Designing a nanobody against a putative pterin-4-alpha-carbinolamine dehydratase

The target is a putative pterin-4-alpha-carbinolamine dehydratase from Rhodobacterales.

Target sequence: MSDILSDEARHLLLEPLLKNGWALAEGRDALVKTYKFDSFVDAFGWMTRVAMWAEKWDHHPAWRNVYKTVEVELWSHDLGGLCAQDAKLARKMDSLICQSC

Starting nanobody, numbered sequentially along the chain: QVQLQESGGGSVQAGGSLKLSCAASGRLDDDYAMGWFRQAPGQDREFVATILDDGDTLYADSVKGRFTISRDNAKNTGYLQMNSLKPEDTAVYYCAATSSYDFSRLSSIDYWGQGTQVTVSS

Folding the sequences together gives this model.
Amino acid sequence: MSDILSDEARHLLLEPLLKNGWALAEGRDALVKTYKFDSFVDAFGWMTRVAMWAEKWDHHPAWRNVYKTVEVELWSHDLGGLCAQDAKLARKMDSLICQSC
Amino acid sequence: QVQLQESGGGSVQAGGSLKLSCAASGRLDDDYAMGWFRQAPGQDREFVATILDDGDTLYADSVKGRFTISRDNAKNTGYLQMNSLKPEDTAVYYCAATSSYDFSRLSSIDYWGQGTQVTVSS
Repeated sequence: MSDILSDEARHLLLEPLLKNGWALAEGRDALVKTYKFDSFVDAFGWMTRVAMWAEKWDHHPAWRNVYKTVEVELWSHDLGGLCAQDAKLARKMDSLICQSC
Repeated sequence: QVQLQESGGGSVQAGGSLKLSCAASGRLDDDYAMGWFRQAPGQDREFVATILDDGDTLYADSVKGRFTISRDNAKNTGYLQMNSLKPEDTAVYYCAATSSYDFSRLSSIDYWGQGTQVTVSS
């Protein structure tokens, strides 16, 4: 589980994320996305739901919350770049945005 | 120790449908994904679809919109509904289980089934 993504894995796992608002950080092998919510409580609630999955998978995001905004950066510190678990958490973060729409 | 057994393969005319099943004997941990790969003669084994531990699904581009993966955790069984089948879908289909999200690496698969033949004739 602990390998930097191959080119094939980047096509399979990262390309859908890039089409859904994620971006690669400039000059670094990391995924970044900024989420904007209707309220602070919505932002914090979303972060809490993400945190439950991050703890289950033992894979935690680098993120900051200012009011209605959450800025996220995903990468694997021990590998110095993106691994499959980064992509998995990114997909979960997107899926948790609208649980009741 | 987990063993995977596929069923539901067979021959069908182009445009037809088949449903594959994969029964796991033994216990998969809660964080395992179940998936399907296929191998045509003379080709490498290729990814078809997976359903993750949280219920999310991923599909190869070649099968999107035609195949649907599902699982029944109570029966420890995964399913692949294959619609609008094409001769190009002819292959041996293998069930797979893994705790890895990296489906591009066959070495990341923890358990393989023995395979079931699907033949689509024009």

All structures here are computed, and every effect on binding is a prediction drawn from them, not a measurement.

The binder with D102L and R105H is predicted to bind less avidly than the starting design, our reference. In the binder's CDR3, D102 grazes target A9 and A84, and R105 hydrogen-bonds to the backbone of target I4. The mutant cannot be placed reliably. The shorter histidine may not reach that backbone, but either change could be responsible.

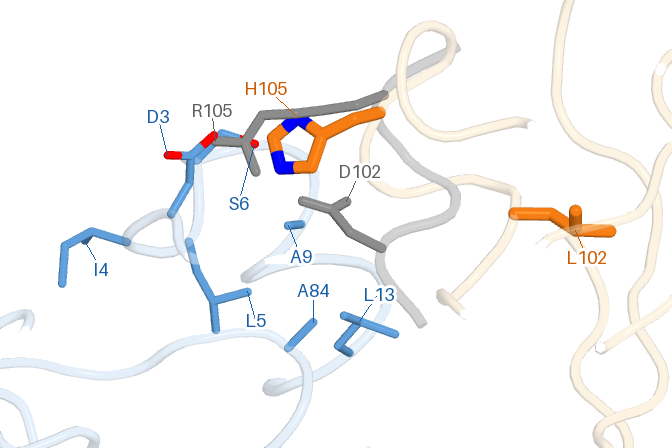
D102L and R105H overlaid on the reference pose, with old side chains gray, new ones orange and target residues, including I4, A9 and A84, blue. Each close-up shows one of several predicted models, with close polar atoms joined by dashes; the text counts only contacts that most of the models share.

For L58V with Y101D, the prediction in a word is worse. L58 in CDR2 rests against target R91, while Y101 in CDR3 lies against target L13, K88 and R91. No dependable pose emerges for the mutant. Both changes remove nonpolar surface, which may matter even beside lysine and arginine, whose charged tips sit on long hydrocarbon stems.

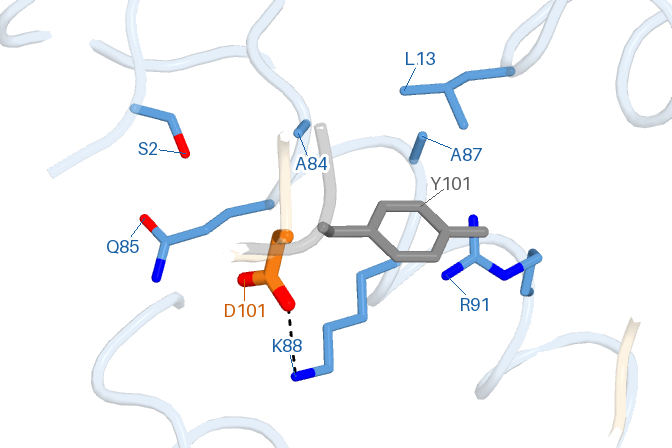
Y101D near target L13, K88 and R91.

For Y101L with R105N, the predicted call is no real difference. Leucine keeps the tyrosine's contact with target K88 but loses target L13 and R91. Binder position 105 trades its hydrogen bond to the target I4 backbone for one to target D3. The binder shifts, and its framework residue D61 meets target H11. Gains plausibly offset losses, and the reference stays.

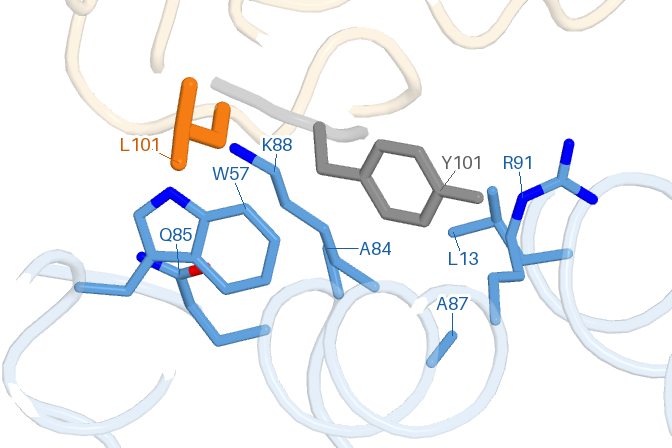
Y101L beside target L13, K88 and R91.

The next mutant carries Y101M and D102Y, and its computed binding is weaker than the reference's. It gives up the ring lying against target L13, K88 and R91, and puts a bulky one where aspartate only brushes target A9 and A84. Lost packing or crowding could explain this, but the new pose is too uncertain to tell.

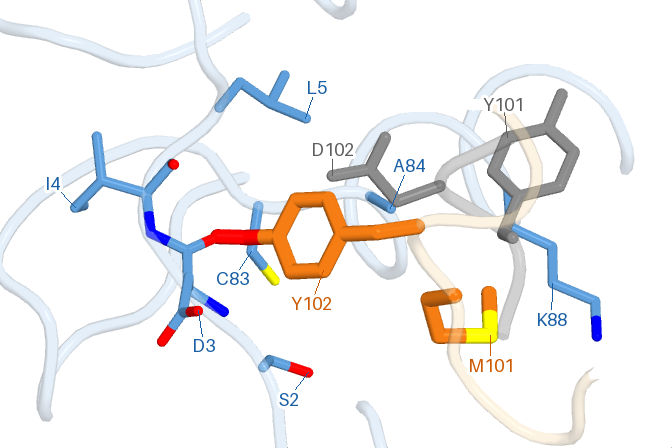
Y101M and D102Y with target L5, A84 and K88.

With D54L and S100W, predicted binding deteriorates relative to the reference. D54 in CDR2 touches target W53 and forms a salt bridge with target K92, while S100 in CDR3 just reaches target M1. Leucine cannot form that bridge, and tryptophan needs far more room than serine. Without a trustworthy pose, the cause remains open.

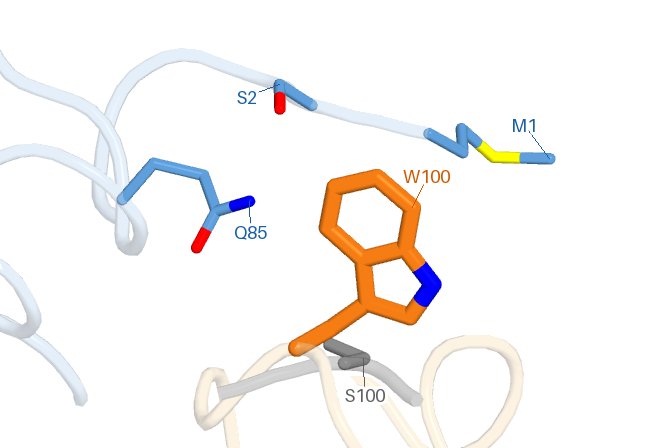
S100W near target M1, S2 and Q85.

The binder with D53M, L58Q and R105S is expected to bind less avidly than the reference. D53 in CDR2 hydrogen-bonds to target W57 and pairs with the charge of target K88, roles that suit methionine poorly. The other changes replace the leucine against target R91 and the arginine reaching the target I4 backbone. The mutant finds no clear pose, and the blame cannot be divided.

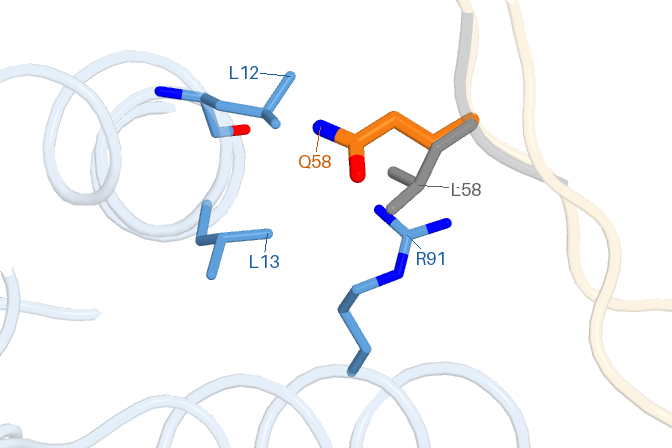
L58Q overlaid on the reference pose, near target L12, L13 and R91.

Summed up in a word, the forecast for D53Y with S104N is worse. The binder again loses the carboxylate facing target W57 and K88, and a larger amide replaces the CDR3 serine lying against target E8 and A9. The new contacts are uncertain. Both replacements of binder D53 hint that its charge helps, though neither is tested alone.

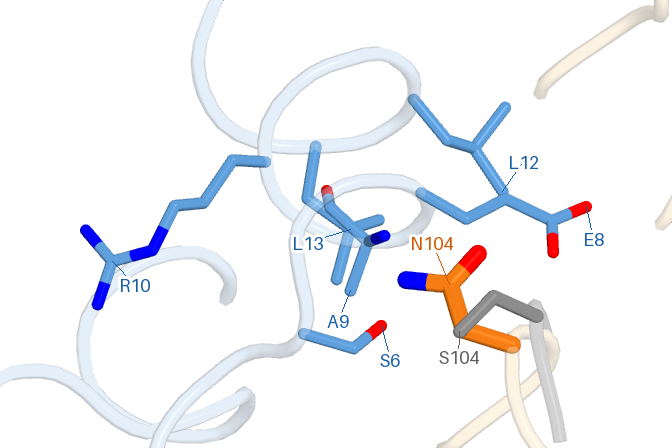
S104N superimposed on the reference pose, beside target E8, A9 and L12.

For D54V, S100W and Y101Q together, the computed call is worse. Valine cannot keep the salt bridge to target K92, tryptophan adds bulk near target M1, and glutamine lacks the broad ring that covers target L13, K88 and R91. Modelling gives no convincing arrangement, so any of these may contribute.

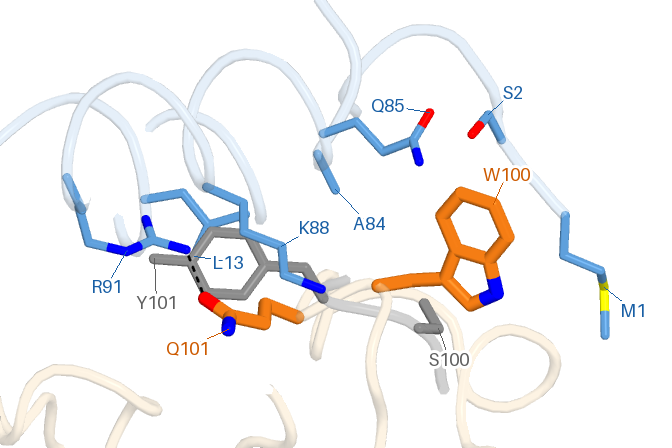
Y101Q and S100W with target M1, L13, K88 and R91.

Next comes the mutant with D30Q, D102A and R105L, whose predicted binding is weaker than the reference's. All three changes remove a charge. D30 in CDR1 lightly touches target K56, D102 skims target A9 and A84, and R105 bonds to the target I4 backbone, which a leucine side chain cannot do. Lost polar interactions are a reasonable guess, but there is no reliable pose to check it against.

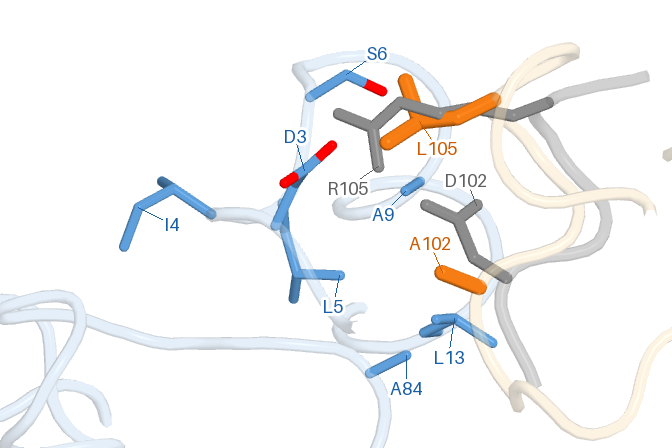
R105L and D102A laid onto the reference pose, with target I4, A9 and A84.

With D54Y, S100Y and R105Y, modelled binding persists about unchanged. Binder position 54 leaves target W53 and K92 for target R91. Where serine hardly touches, Y100 hydrogen-bonds to the target M1 backbone and lies against target M1, S2 and Q85. Y105 keeps the bond to the target I4 backbone and rests on target D3.

The pose shifts, bringing binder D31 to target K88 and binder L52 to target L12, while binder F47 leaves target L12 and binder D56 loses its salt bridge to target R91. The exchange appears even, so the reference stays. Evidently a ring can fit at position 100 and the bridge from position 54 can be spared, so neither bulk nor that lost bridge is a sure explanation for the tryptophan mutants.

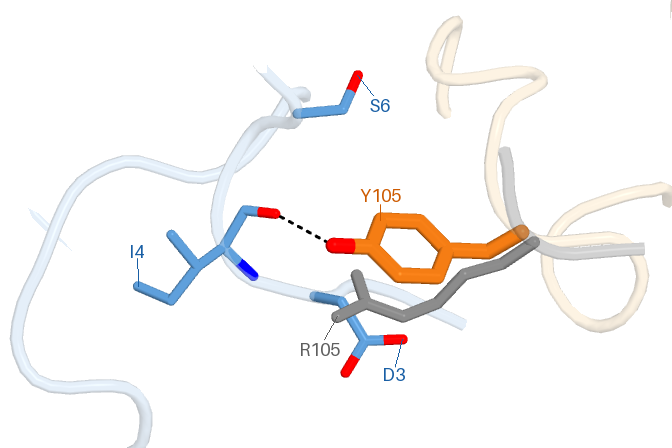
R105Y near target D3, I4 and S6, with the old binder laid onto the new pose.

The binder with T57A and S100N is predicted to bind more avidly than the reference. T57 in CDR2 has a backbone hydrogen bond to target R91, whereas alanine makes no lasting contact. N100 only brushes target M1, S2 and A84. These local contacts do not explain the gain. Elsewhere, however, D31 in CDR1 forms a salt bridge with target K88, and binder D56 settles against target R91, so the benefit may be indirect. Both changes are carried forward in the new reference.

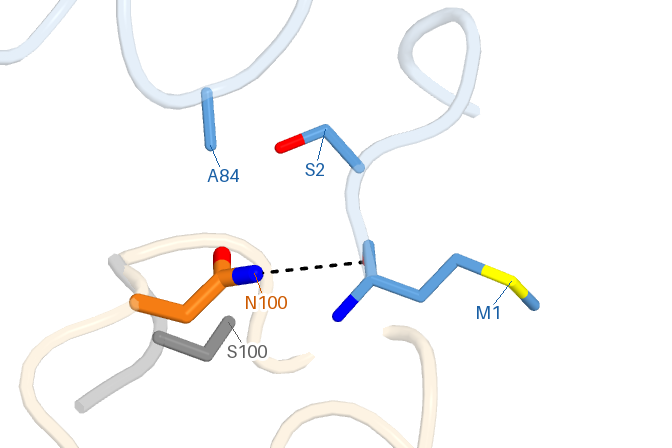
S100N with target M1, S2 and A84.

One word for the expected effect of L58G, S104Y and S108L is neutral. In the current reference L58 lies against target L12, and glycine all but loses that contact. Y104 gives up the serine's hydrogen bond to target S6 but covers target A9 as well as E8. L108 in CDR3 reaches target M1, where serine has no steady partner.

Further away, binder D31 meets target W57 and binder D102 hydrogen-bonds to target S6. Against that, binder D30 loses a salt bridge to target K56, F47 leaves target L12, and L52 leaves target R91. New packing in CDR3 may be balancing these losses. None of the changes is kept from this mutant.

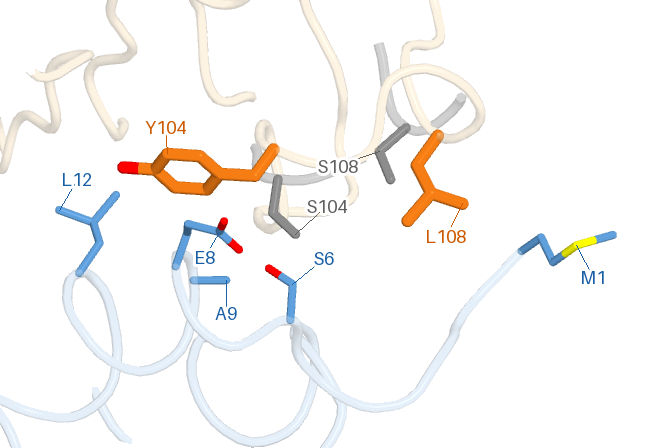
S104Y and S108L with target M1, E8, A9 and L12.

For L58K, Y101M and D102L, the predicted call is far worse. A charged lysine replaces the leucine against nonpolar target L12, and methionine replaces the ring against target L13 and K88. Binder D102 only skims target D3, A9 and A84, yet each mutant replacing it has fared badly, perhaps because it helps shape the loop. With three changes and no credible pose, that is speculation.

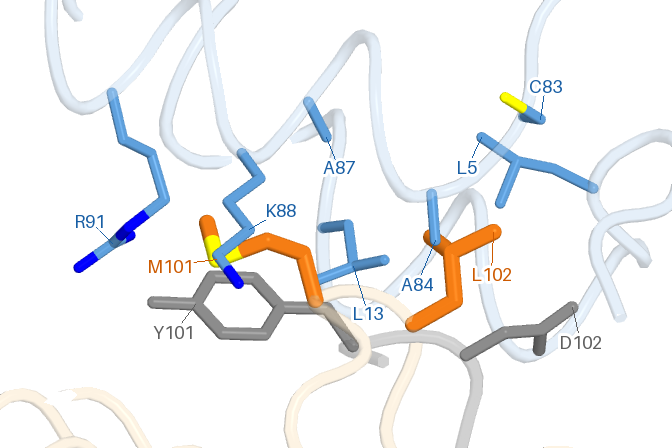
Y101M and D102L overlaid on the reference pose, near target L13, A84 and K88.

The mutant assessed next has D31Y and S104Y, and its computed binding is much weaker than the reference's. It removes the salt bridge from binder D31 to target K88, along with the serine bonded to target S6, and cannot be placed with confidence. Since S104Y has already appeared in a neutral mutant, suspicion falls mainly on the lost aspartate, although its effect is not isolated.

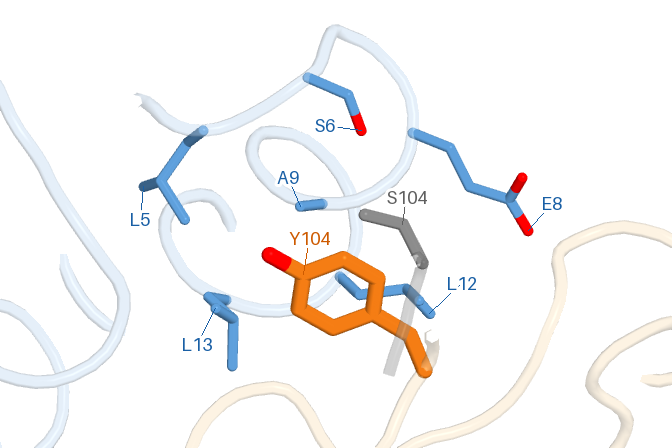
S104Y beside target S6, E8, A9 and L12.

With L52F, S104Y and S108L, predicted binding improves greatly over the reference. F52 in CDR2 keeps the leucine's contact with target R91, now offering a flat ring, generally a good partner for arginine. Y104 exchanges the hydrogen bond to target S6 for a wider footprint across target E8, A9 and L12, and L108 again reaches target M1. Binder F103 comes to rest on target L12 and L13 as Y101 leaves target L13, and binder D31 gains contact with target W57.

Compare the neutral mutant that also carries S104Y and S108L. This one differs in having F52 and in keeping L58, so the gap between them could come from either or both. All three changes enter the new reference.

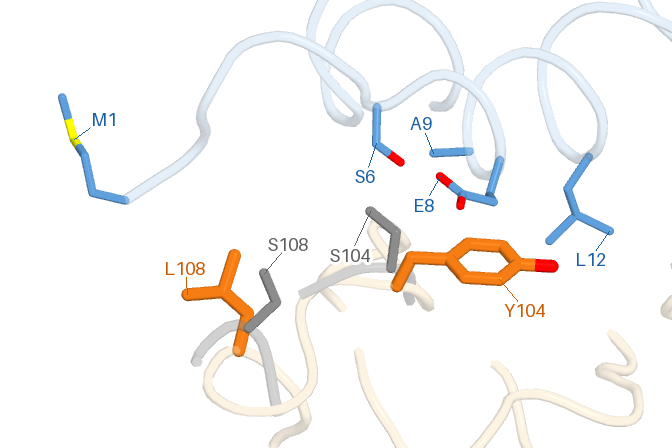
S104Y and S108L near target M1, E8, A9 and L12.

The binder with F52Y, S99Y and D102S is expected to bind far less avidly than the reference. It adds a hydroxyl to the ring against target R91 and removes the aspartate that grazes target D3, L5, A9 and A84. It also enlarges S99 in CDR3, which has a backbone hydrogen bond to target K88. Tyrosine has the same backbone, but its bulk might prevent that close approach. No firm pose is available to settle the matter.

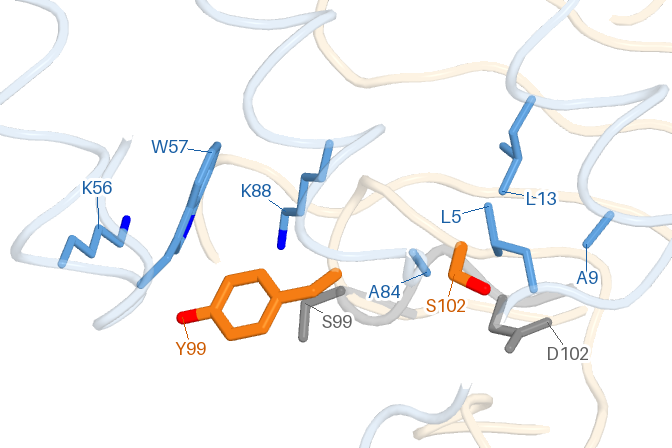
D102S and S99Y superimposed on the reference pose, with target A9, W57, A84 and K88.

Put briefly, the prediction for Y59W, S99I and Y104M is far worse. Position 59 in CDR2 scarcely touches target L12 with either ring. I99 loses the backbone hydrogen bond to target K88 and has no steady contact, while M104 keeps target E8 and A9 but loses target L12. Binder D31 also stops packing against target K88. Both larger replacements of S99 thus accompany large predicted losses, suggesting that a small residue suits this spot, though the reduced coverage of target L12 may matter too.

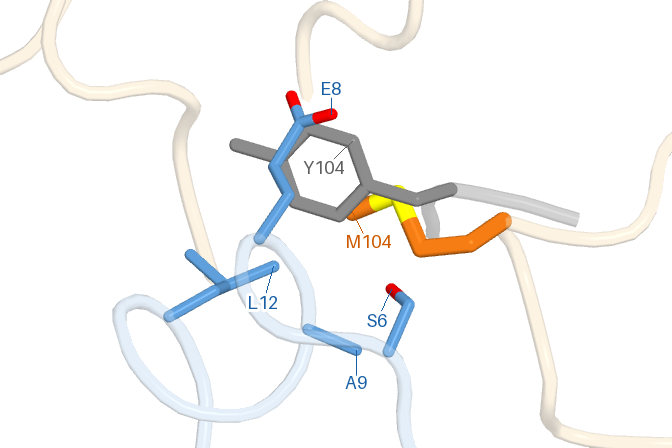
Y104M with target E8, A9 and L12.

The best design overall is the starting nanobody with L52F, T57A, S100N, S104Y and S108L. It is predicted to bind far better than the start, and its interface is modelled with confidence.

Final sequence: QVQLQESGGGSVQAGGSLKLSCAASGRLDDDYAMGWFRQAPGQDREFVATIFDDGDALYADSVKGRFTISRDNAKNTGYLQMNSLKPEDTAVYYCAATSNYDFYRLSLIDYWGQGTQVTVSS

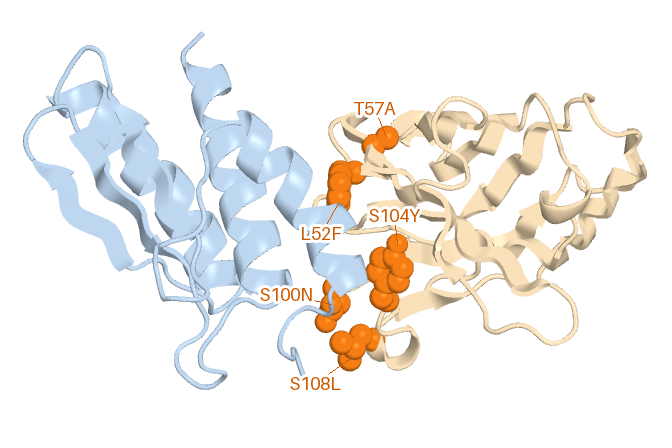
The whole final complex, with the target pale blue, the binder pale orange and the side chains that differ from the start as orange spheres.

Against this target, the predictions favor acidic side chains facing the basic residues of its helices. Binder D30 pairs with target K56, D31 with target K88, and D54 and D56 with target R91, while D31 also hydrogen-bonds to target W57. Aromatic rings accompany these charge pairs, with binder F52 against target R91 and Y101 against target K88. A small serine at binder position 99 appears to suit the backbone hydrogen bond to that same lysine.

On the target's first helix, the predictions favor broad nonpolar coverage. Binder F47, L58, F103 and Y104 gather around target L12, with F103 extending to target L13 and Y104 to target E8 and A9. Nearby, binder D61 hydrogen-bonds to target H11. At the target's N-terminal loop, a leucine at binder position 108 meets target M1, and position 105 seems to tolerate several side chains capable of hydrogen bonding.

The changes to avoid are removing the binder's aspartate at 31, enlarging 99 and putting a polar or charged side chain at 58, or aspartate or glutamine at 101. Replacing binder D53 or D102 also consistently accompanies weaker predicted binding, although neither makes a prominent contact in the final interface. Because every mutant combines changes, these preferences are inferences from the predictions, and none is established for a single residue.